A binder for the Apea-like HEPN domain-containing protein from Kordiimonas lacus faces a mixed chemical problem. The largely helical site considered here scatters acidic side chains among arginines and a few hydrophobic residues. A partner has to cover the greasy parts without leaving charged groups buried and unsatisfied.

The target sequence: MDTVPHIEELENSEYFFRLFCRFEFAIKKSGVLLIDPDRALRRAEIDWVEFSRNLPEQFFGQVAEMGVCPTILSEPPKRQVVDQNRKLIWQDVQRPQNTQMLFECLRNIRNNLFHGGKSGDPTNKPRNETLIAEGIRLIEFTLDVQDELRLHFNGGD

The starting design, a 68-residue minibinder: SVEEKLERFAREREETFDERLARGDLSGARHTARLLRSIALAAGAVGAEYRDLIRSLFRRVDEAEAAQ

In silico complex, binder last:
């Protein structure tokens, strides 16, 4: 059996992954889904723009004011992109200014951790653990302000 | 300030908790208490002053659940 290089263990990363998956399940059950008007069927994908629009008008302001996710707001996660030469690049992301941008940051945290973005470099561990903790708090806050979403999250139909 | 923001957050979460508990939404009330605990913990020493409040919220929802 081949040896796999060590990947630094991140506190709460498994919980965050499970929480994120259940969060997405709840959003899909609420019907906030992309459709293709030219096709009878498409792969089920969340309409994150509509989801963000459906949250209370004060949602972003409350998140920003209440210390839910200060690192996401001030030093958001980078986005991994590829150029025309197939070279991977870490792109800086503008500080989120609205609910839609905030959830883009949340998805970037998930993508960077679980879709092959992070090398496990221990010098990044404190920042990654902070982003995970803030991602968890953001999901929990969202569930606290949206009763219908929380019902779906907990297995209600 | 962080202290002022946390105080407002705690007040709003306590109001939400009270509303949920009053209408019998025990799982919602418990969720609110967990959220406040998570935010207070992240606030370090500033958040520590909310320890007794948070403990009382969990006690209240536990008592309500036991009474069902």
């Amino acid at each position: 059996m081949d040896t796999v290089p060590h990947i630094e263990e991140l506190e709460n990363s498994e919980y965050f992954f499970r929480l994120f998956c259940r969060f997405e399940f709840a959003i899909k059950k609420s019907g906030v889904l992309l459709i293709d008007p030219d096709r009878a069927l498409r792969r089920a994908e969340i309409d994150w723009v509509e989801f963000s629009r459906n949250l209370p008008e004060q949602f972003f302001g409350q998140v920003a004011e209440m210390g839910v996710c200060p690192t996401i707001l001030s030093e958001p996660p980078k986005r991994q992109v590829v150029d025309q030469n197939r070279k991977l690049i870490w792109q800086d992301v503008q500080r989120p200014q609205n609910t839609q941008m905030l959830f883009e940051c949340l998805r970037n945290i998930r993508n960077n951790l679980f879709h092959g973005g992070k090398s496990g470099d221990p010098t990044n561990k404190p920042r990654n653990e902070t982003l995970i903790a803030e991602g968890i708090r953001l999901i929990e806050f969202t569930l606290d302000v949206q009763d219908e979403l929380r019902l779906h999250f907990n297995g209600g139909d | 300030s962080v202290e002022e923001k946390l105080e407002r957050f705690a007040r709003e979460r306590e109001e939400t908790f009270d509303e949920r508990l009053a209408r019998g939404d025990l799982s919602g009330a418990r969720h609110t208490a967990r959220l406040l605990r998570s935010i207070a913990l992240a606030a370090g020493a500033v958040g520590a002053e909310y320890r007794d409040l948070i403990r009382s919220l969990f006690r209240r929802v536990d008592e309500a659940e036991a009474a069902q």

All structures and binding effects here are computed, not measured. Every change is made to the binder, and each variant is compared with the parent sequence, the best design up to that point.

## Positions 5 and 38

Where does K5→N with S38→D land relative to the starting design? Far above it in the prediction, so the pair becomes the parent sequence. The start has no reliable placement on the target. Now N5, in helix 1, hydrogen-bonds to the backbone of target E65. D38, in helix 2, rests against target R137, a plausible charge match despite the nearby E140.

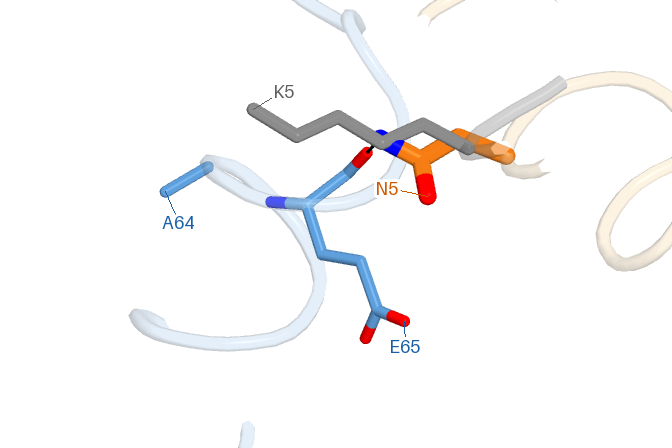
K5→N near target A64 and E65, with the old side chain gray, the new one orange and target residues blue. Each close-up shows one of several predicted models, with close polar atoms joined by dashes; the text follows the consensus of the predictions, so the two can differ.

## Positions 7 and 27

What is the impact of E7→R with S27→D? Predicted binding strength decreases. Position 7, in helix 1, makes no lasting target contact either way. S27, in helix 2, grazes target N154, and aspartate also brushes R150 without forming a salt bridge. These faint contacts do not explain the loss.

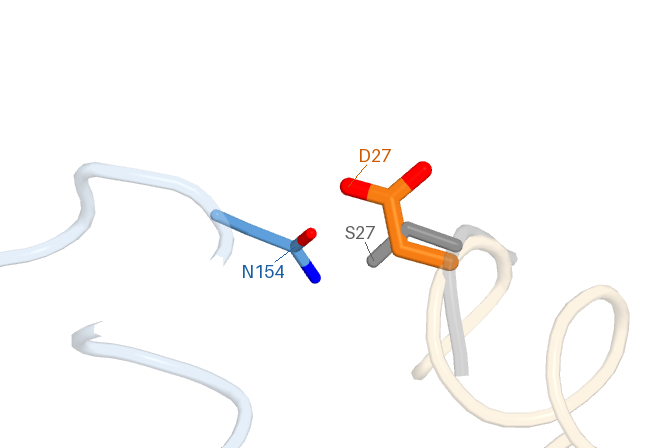
S27→D beside target N154.

## Positions 35 and 55

How does a variant with L35→N and R55→E bind? Much more weakly than the parent sequence, by computation, with no dependable placement. L35, in helix 2, lies against target E140, F141 and D144, while R55, in helix 3, has no steady partner. Losing leucine's hydrophobic cover of F141 may matter, but the two effects cannot be separated.

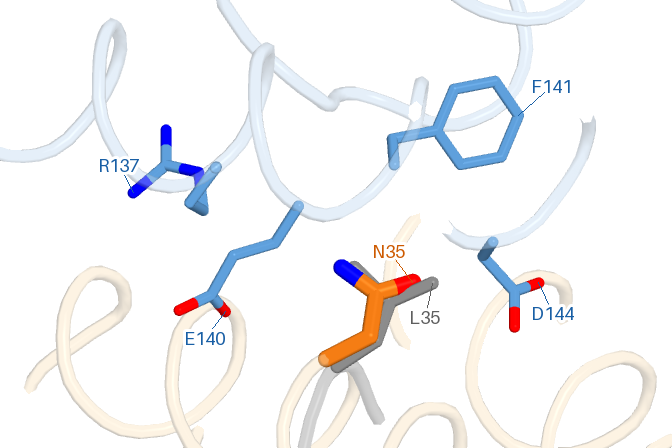
L35→N among target R137, E140, F141 and D144.

## Position 5

Does N5→K weaken or strengthen the association? It weakens it in the model. Lysine still touches target E65 but gives up the backbone hydrogen bond, and binder T32 loses contact with target D144. This variant is the start plus D38 and still docks, suggesting that D38 establishes the placement and N5 improves it.

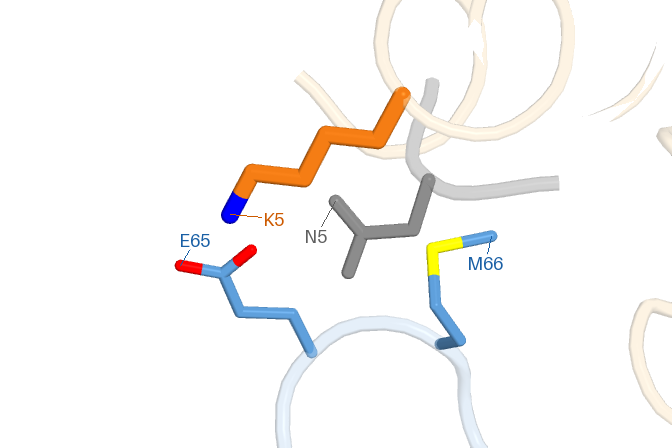
N5→K beside target E65 and M66.

## Positions 35 and 38

Is L35→N with D38→S deleterious? Yes, severely so in the prediction, and the binder no longer docks convincingly. Helix 2 gives up both the leucine against target F141 and the negative charge beside R137, which may leave too little to hold it.

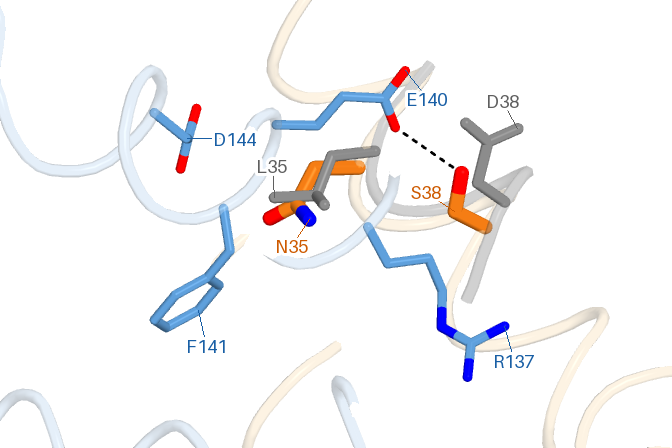
L35→N and D38→S near target R137, E140, F141 and D144.

## Positions 31, 35 and 38

What is the predicted effect of H31→T, L35→N and D38→S together? Positive, and all three are carried forward.

In helix 2, T31 gives up histidine's contact and backbone hydrogen bond with target E140 but stays against L143, D144 and R150. N35 still touches target F141 and hydrogen-bonds to D144. S38 stays beside target R137 and hydrogen-bonds to E140, replacing a like-charge pairing. Elsewhere, binder R13 gains contact with target D144 and S27 hydrogen-bonds to target N154. N5 loses its bond to the target backbone, and R23 its salt bridge to target D147.

Only T31 separates this variant from the previous one. The smaller residue may let the helix settle where N35 and S38 can reach their acidic partners.

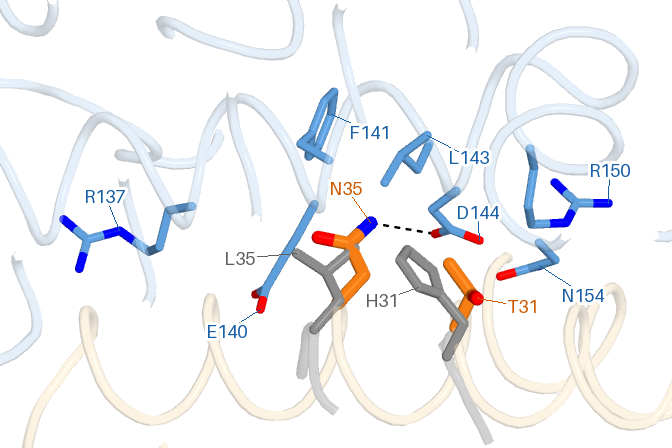
H31→T and L35→N with target E140, F141, L143, D144 and R150.

## Position 31

Where does T31→K land relative to the parent sequence? Far below it in the model, without a trustworthy binding mode. Threonine nestles against target L143, D144 and R150. Lysine could in principle pair with D144, but is probably too long for this space and brings positive charge toward R150.

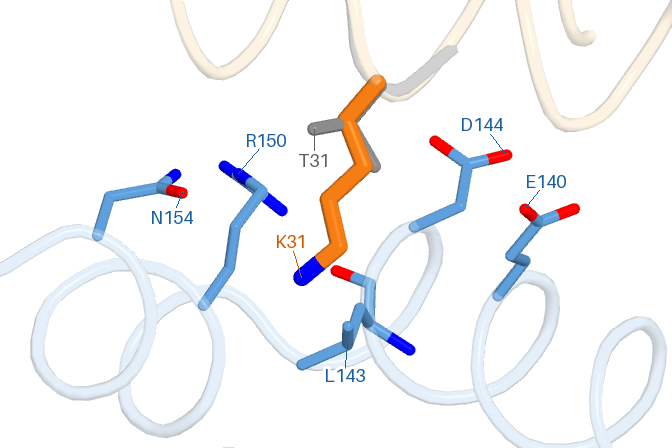
T31→K laid onto the earlier design's pose, near target L143, D144 and R150.

## Position 5 again

What is the impact of N5→K on this parent sequence? Computed binding strength increases, and K5 is kept. Lysine touches target E65 without asparagine's hydrogen bond, and binder R13 sits less closely against target D144, so the contacts do not explain the gain. Charge attraction to E65 may win now that asparagine's backbone bond is already gone. The same change can go either way as its surroundings shift.

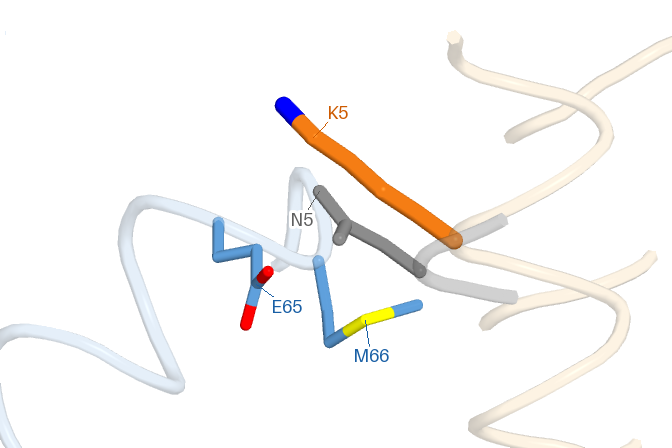
N5→K next to target E65 and M66.

## Position 31 again

How does the T31→H variant bind? Far more weakly, the model predicts, with no settled placement. Histidine is tolerated alongside L35 and D38, but the arrangement with N35 and S38 seems to need threonine's compact fit against target L143, D144 and R150.

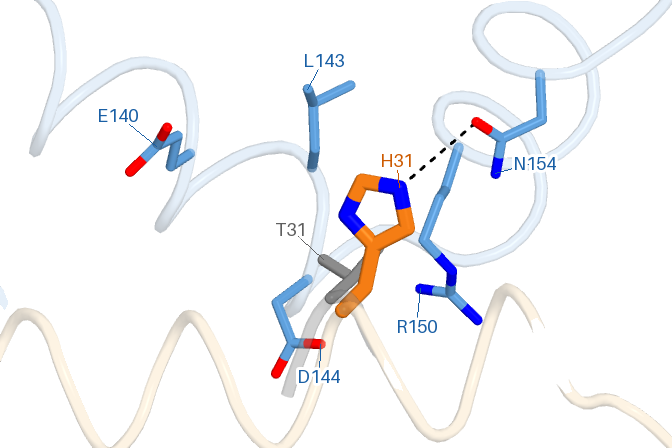
T31→H near target E140, L143, D144 and R150.

## Positions 20 and 31

Does R20→Y with T31→S weaken or strengthen the association? It greatly weakens the predicted association, leaving the docking uncertain. R20, in helix 1, forms salt bridges with target D144 and D147 and hydrogen-bonds to the D144 backbone. Tyrosine cannot supply that charge, while serine removes threonine's methyl group from the interface. Either could be responsible.

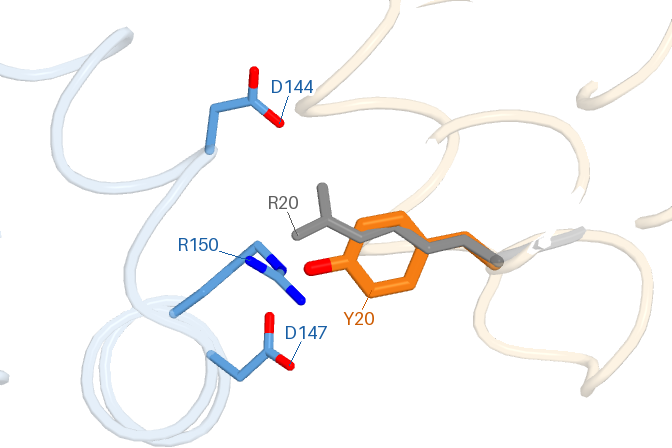
R20→Y laid onto the earlier design's pose, by target D144, D147 and R150.

## Positions 23 and 42

Is R23→D with A42→Y deleterious? Yes, strongly by computation, although the binder still docks. In helix 1, D23 removes a like-charge pairing with target R150 but finds no stable partner. In helix 2, alanine touches target R137, and tyrosine extends to G67 and P70 as well. These apparent gains do not account for the drop, though the ring may crowd the target's loop.

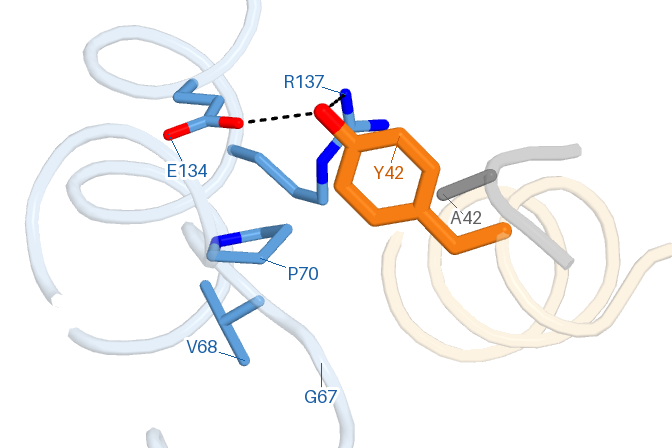
A42→Y among target G67, V68, P70 and R137.

## Positions 6, 20 and 31

What is the effect of L6→Y, R20→Y and T31→V? Sharply negative in the prediction, with no credible placement. L6, in helix 1, only grazes target M66. Valine keeps threonine's shape but lacks its hydroxyl, and R20's salt bridges to target D144 and D147 are again removed. Lost charge is a plausible cause, but is not isolated.

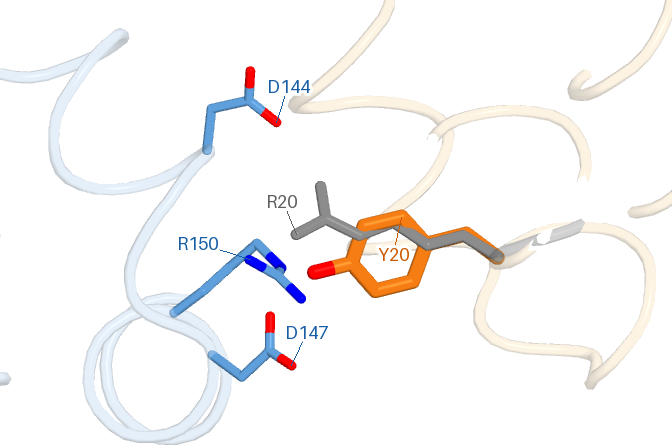
R20→Y overlaid on the earlier design's pose, with target D144, D147 and R150.

## Position 35

Where does N35→Y land? Far below the parent sequence in computed binding, and without a clear docking position. Asparagine touches target F141 while hydrogen-bonding to D144. Since similarly sized leucine also fits here in an earlier parent sequence, tyrosine is probably too bulky.

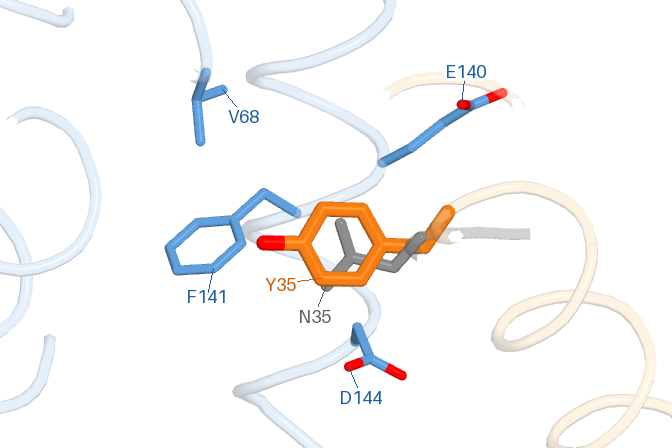
N35→Y near target V68, E140, F141 and D144.

## Positions 8, 34 and 38

What is the impact of R8→H, R34→S and S38→Q? Predicted binding strength falls steeply, and the placement becomes unreliable. R8, in helix 1, forms a salt bridge with target E65 that mostly neutral histidine is unlikely to replace. R34, in helix 2, only skims target E140, and glutamine may overshoot S38's hydrogen bond to that residue. The blame cannot be divided.

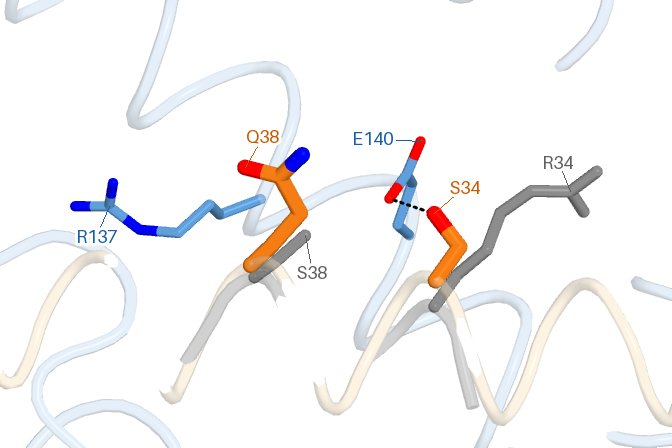
S38→Q and R34→S beside target R137 and E140.

## Positions 9, 13 and 35

How does a variant with F9→A, R13→M and N35→D bind? Much more weakly in the model, with no firm placement. In helix 1, F9 covers target M66 and F141, and R13 forms a salt bridge with D144. The changes strip away that hydrophobic cover and positive charge, then put an acid beside target D144. Each could hurt.

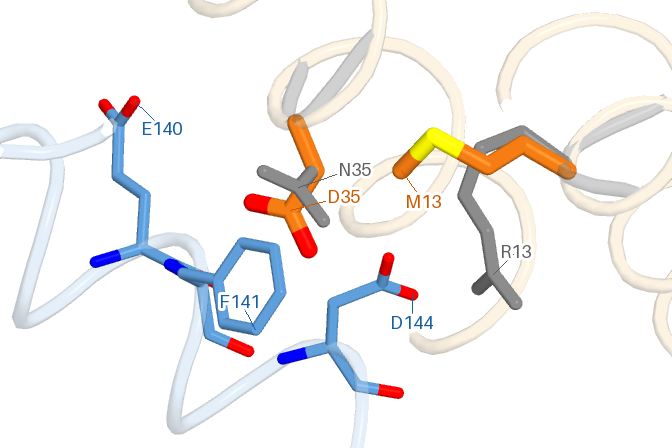
N35→D and R13→M laid onto the earlier design's pose, near target E140, F141 and D144.

## Positions 2 and 27

Does V2→Q with S27→F weaken or strengthen the association? It is predicted to strengthen it, and both changes join the parent sequence. Position 2, in helix 1, has no persistent target contact before or after. F27 trades serine's hydrogen bond to target N154 for broad contact with R150, F153 and N154, and binder I39 gains contact with target R137. A ring suits aromatic and arginine neighbors, making F27 the likelier contributor, though it is not tested alone.

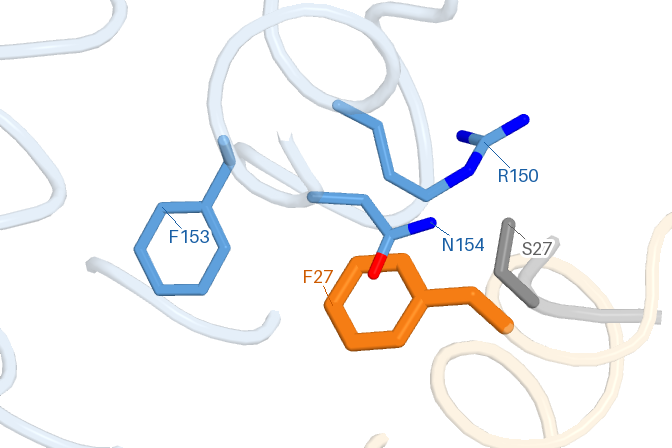
S27→F against target R150, F153 and N154.

## Positions 25 and 35

Is D25→N with N35→E deleterious? Yes, heavily in the prediction, and no convincing complex emerges. D25, in the loop between the first two helices, forms a salt bridge with target R150 that neutral asparagine cannot make. Glutamate at 35 would also bring negative charge toward target D144, so both changes plausibly spoil the charge pattern.

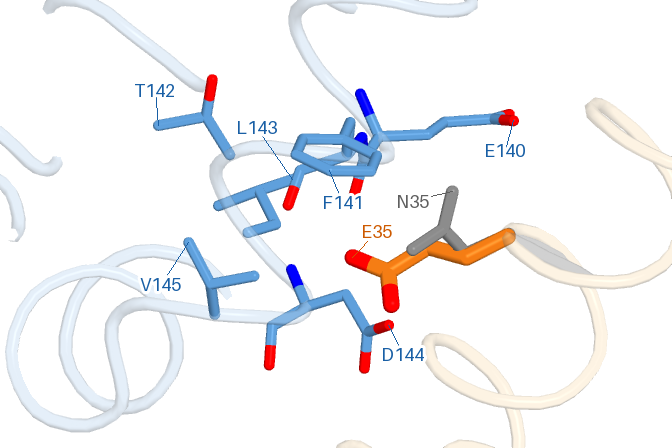
N35→E laid onto the earlier design's pose, near target E140, F141 and D144.

## Positions 31 and 39

What is the computed effect of T31→N with I39→L? Very negative, with the docking left in doubt. T31 fits against target L143, D144 and R150, and I39, also in helix 2, against M66, V68 and R137. Both replacements lose the branch next to the backbone, so shape may matter even when size barely changes.

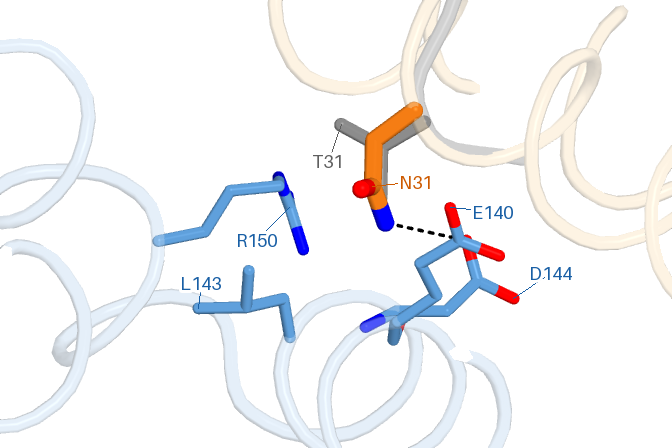
T31→N near target E140, L143, D144 and R150.

## Positions 6, 20 and 32

Where does the variant with L6→H, R20→S and T32→V land? Far below the parent sequence in the prediction, with no secure placement. L6 has little contact with target M66 to lose. Serine, however, cannot make R20's salt bridges to target D144 and D147, and valine lacks the hydroxyl with which T32, in helix 2, hydrogen-bonds to D144. Removing partners from these acids probably contributes.

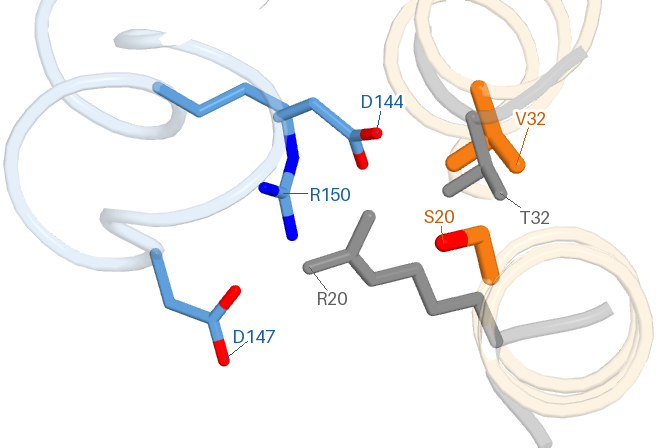
R20→S and T32→V near target D144, D147 and R150.

## What the target wants

The best design is the variant that introduces Q2 and F27: SQEEKLERFAREREETFDERLARGDLFGARTTARNLRSIALAAGAVGAEYRDLIRSLFRRVDEAEAAQ

It differs from the start by V2→Q, S27→F, H31→T and L35→N, with positions 5 and 38 back at their original residues. Its predicted binding is far better, and its modelled interface is confident.

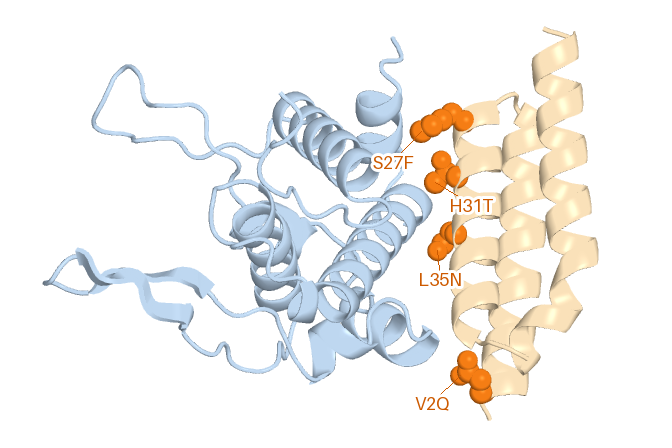
The final complex, with the target pale blue, the binder pale orange and side chains that differ from the start as orange spheres.

The predictions favor positive and hydrogen-bonding partners for the target's acids. Binder R13, R20, T32 and N35 converge on target D144, with R20 also reaching D147. Binder K5 and R8 meet target E65, and a small hydroxyl at S38 serves target E140. Target R150, in turn, takes an acid at binder position 25.

Hydrophobic contact comes from binder F9 against target M66 and F141, I39 against M66 and V68, and F27 against F153 and R150. Many of these preferences rest on contacts and combined changes, so they are tentative.

The clearest preference is for compact residues in helix 2, with T31 supporting N35 and S38. In that arrangement, the predictions argue against lysine or histidine at 31 and tyrosine at 35. Less directly, they discourage acids at 35, bulk at 42 and removing the arginine at 20.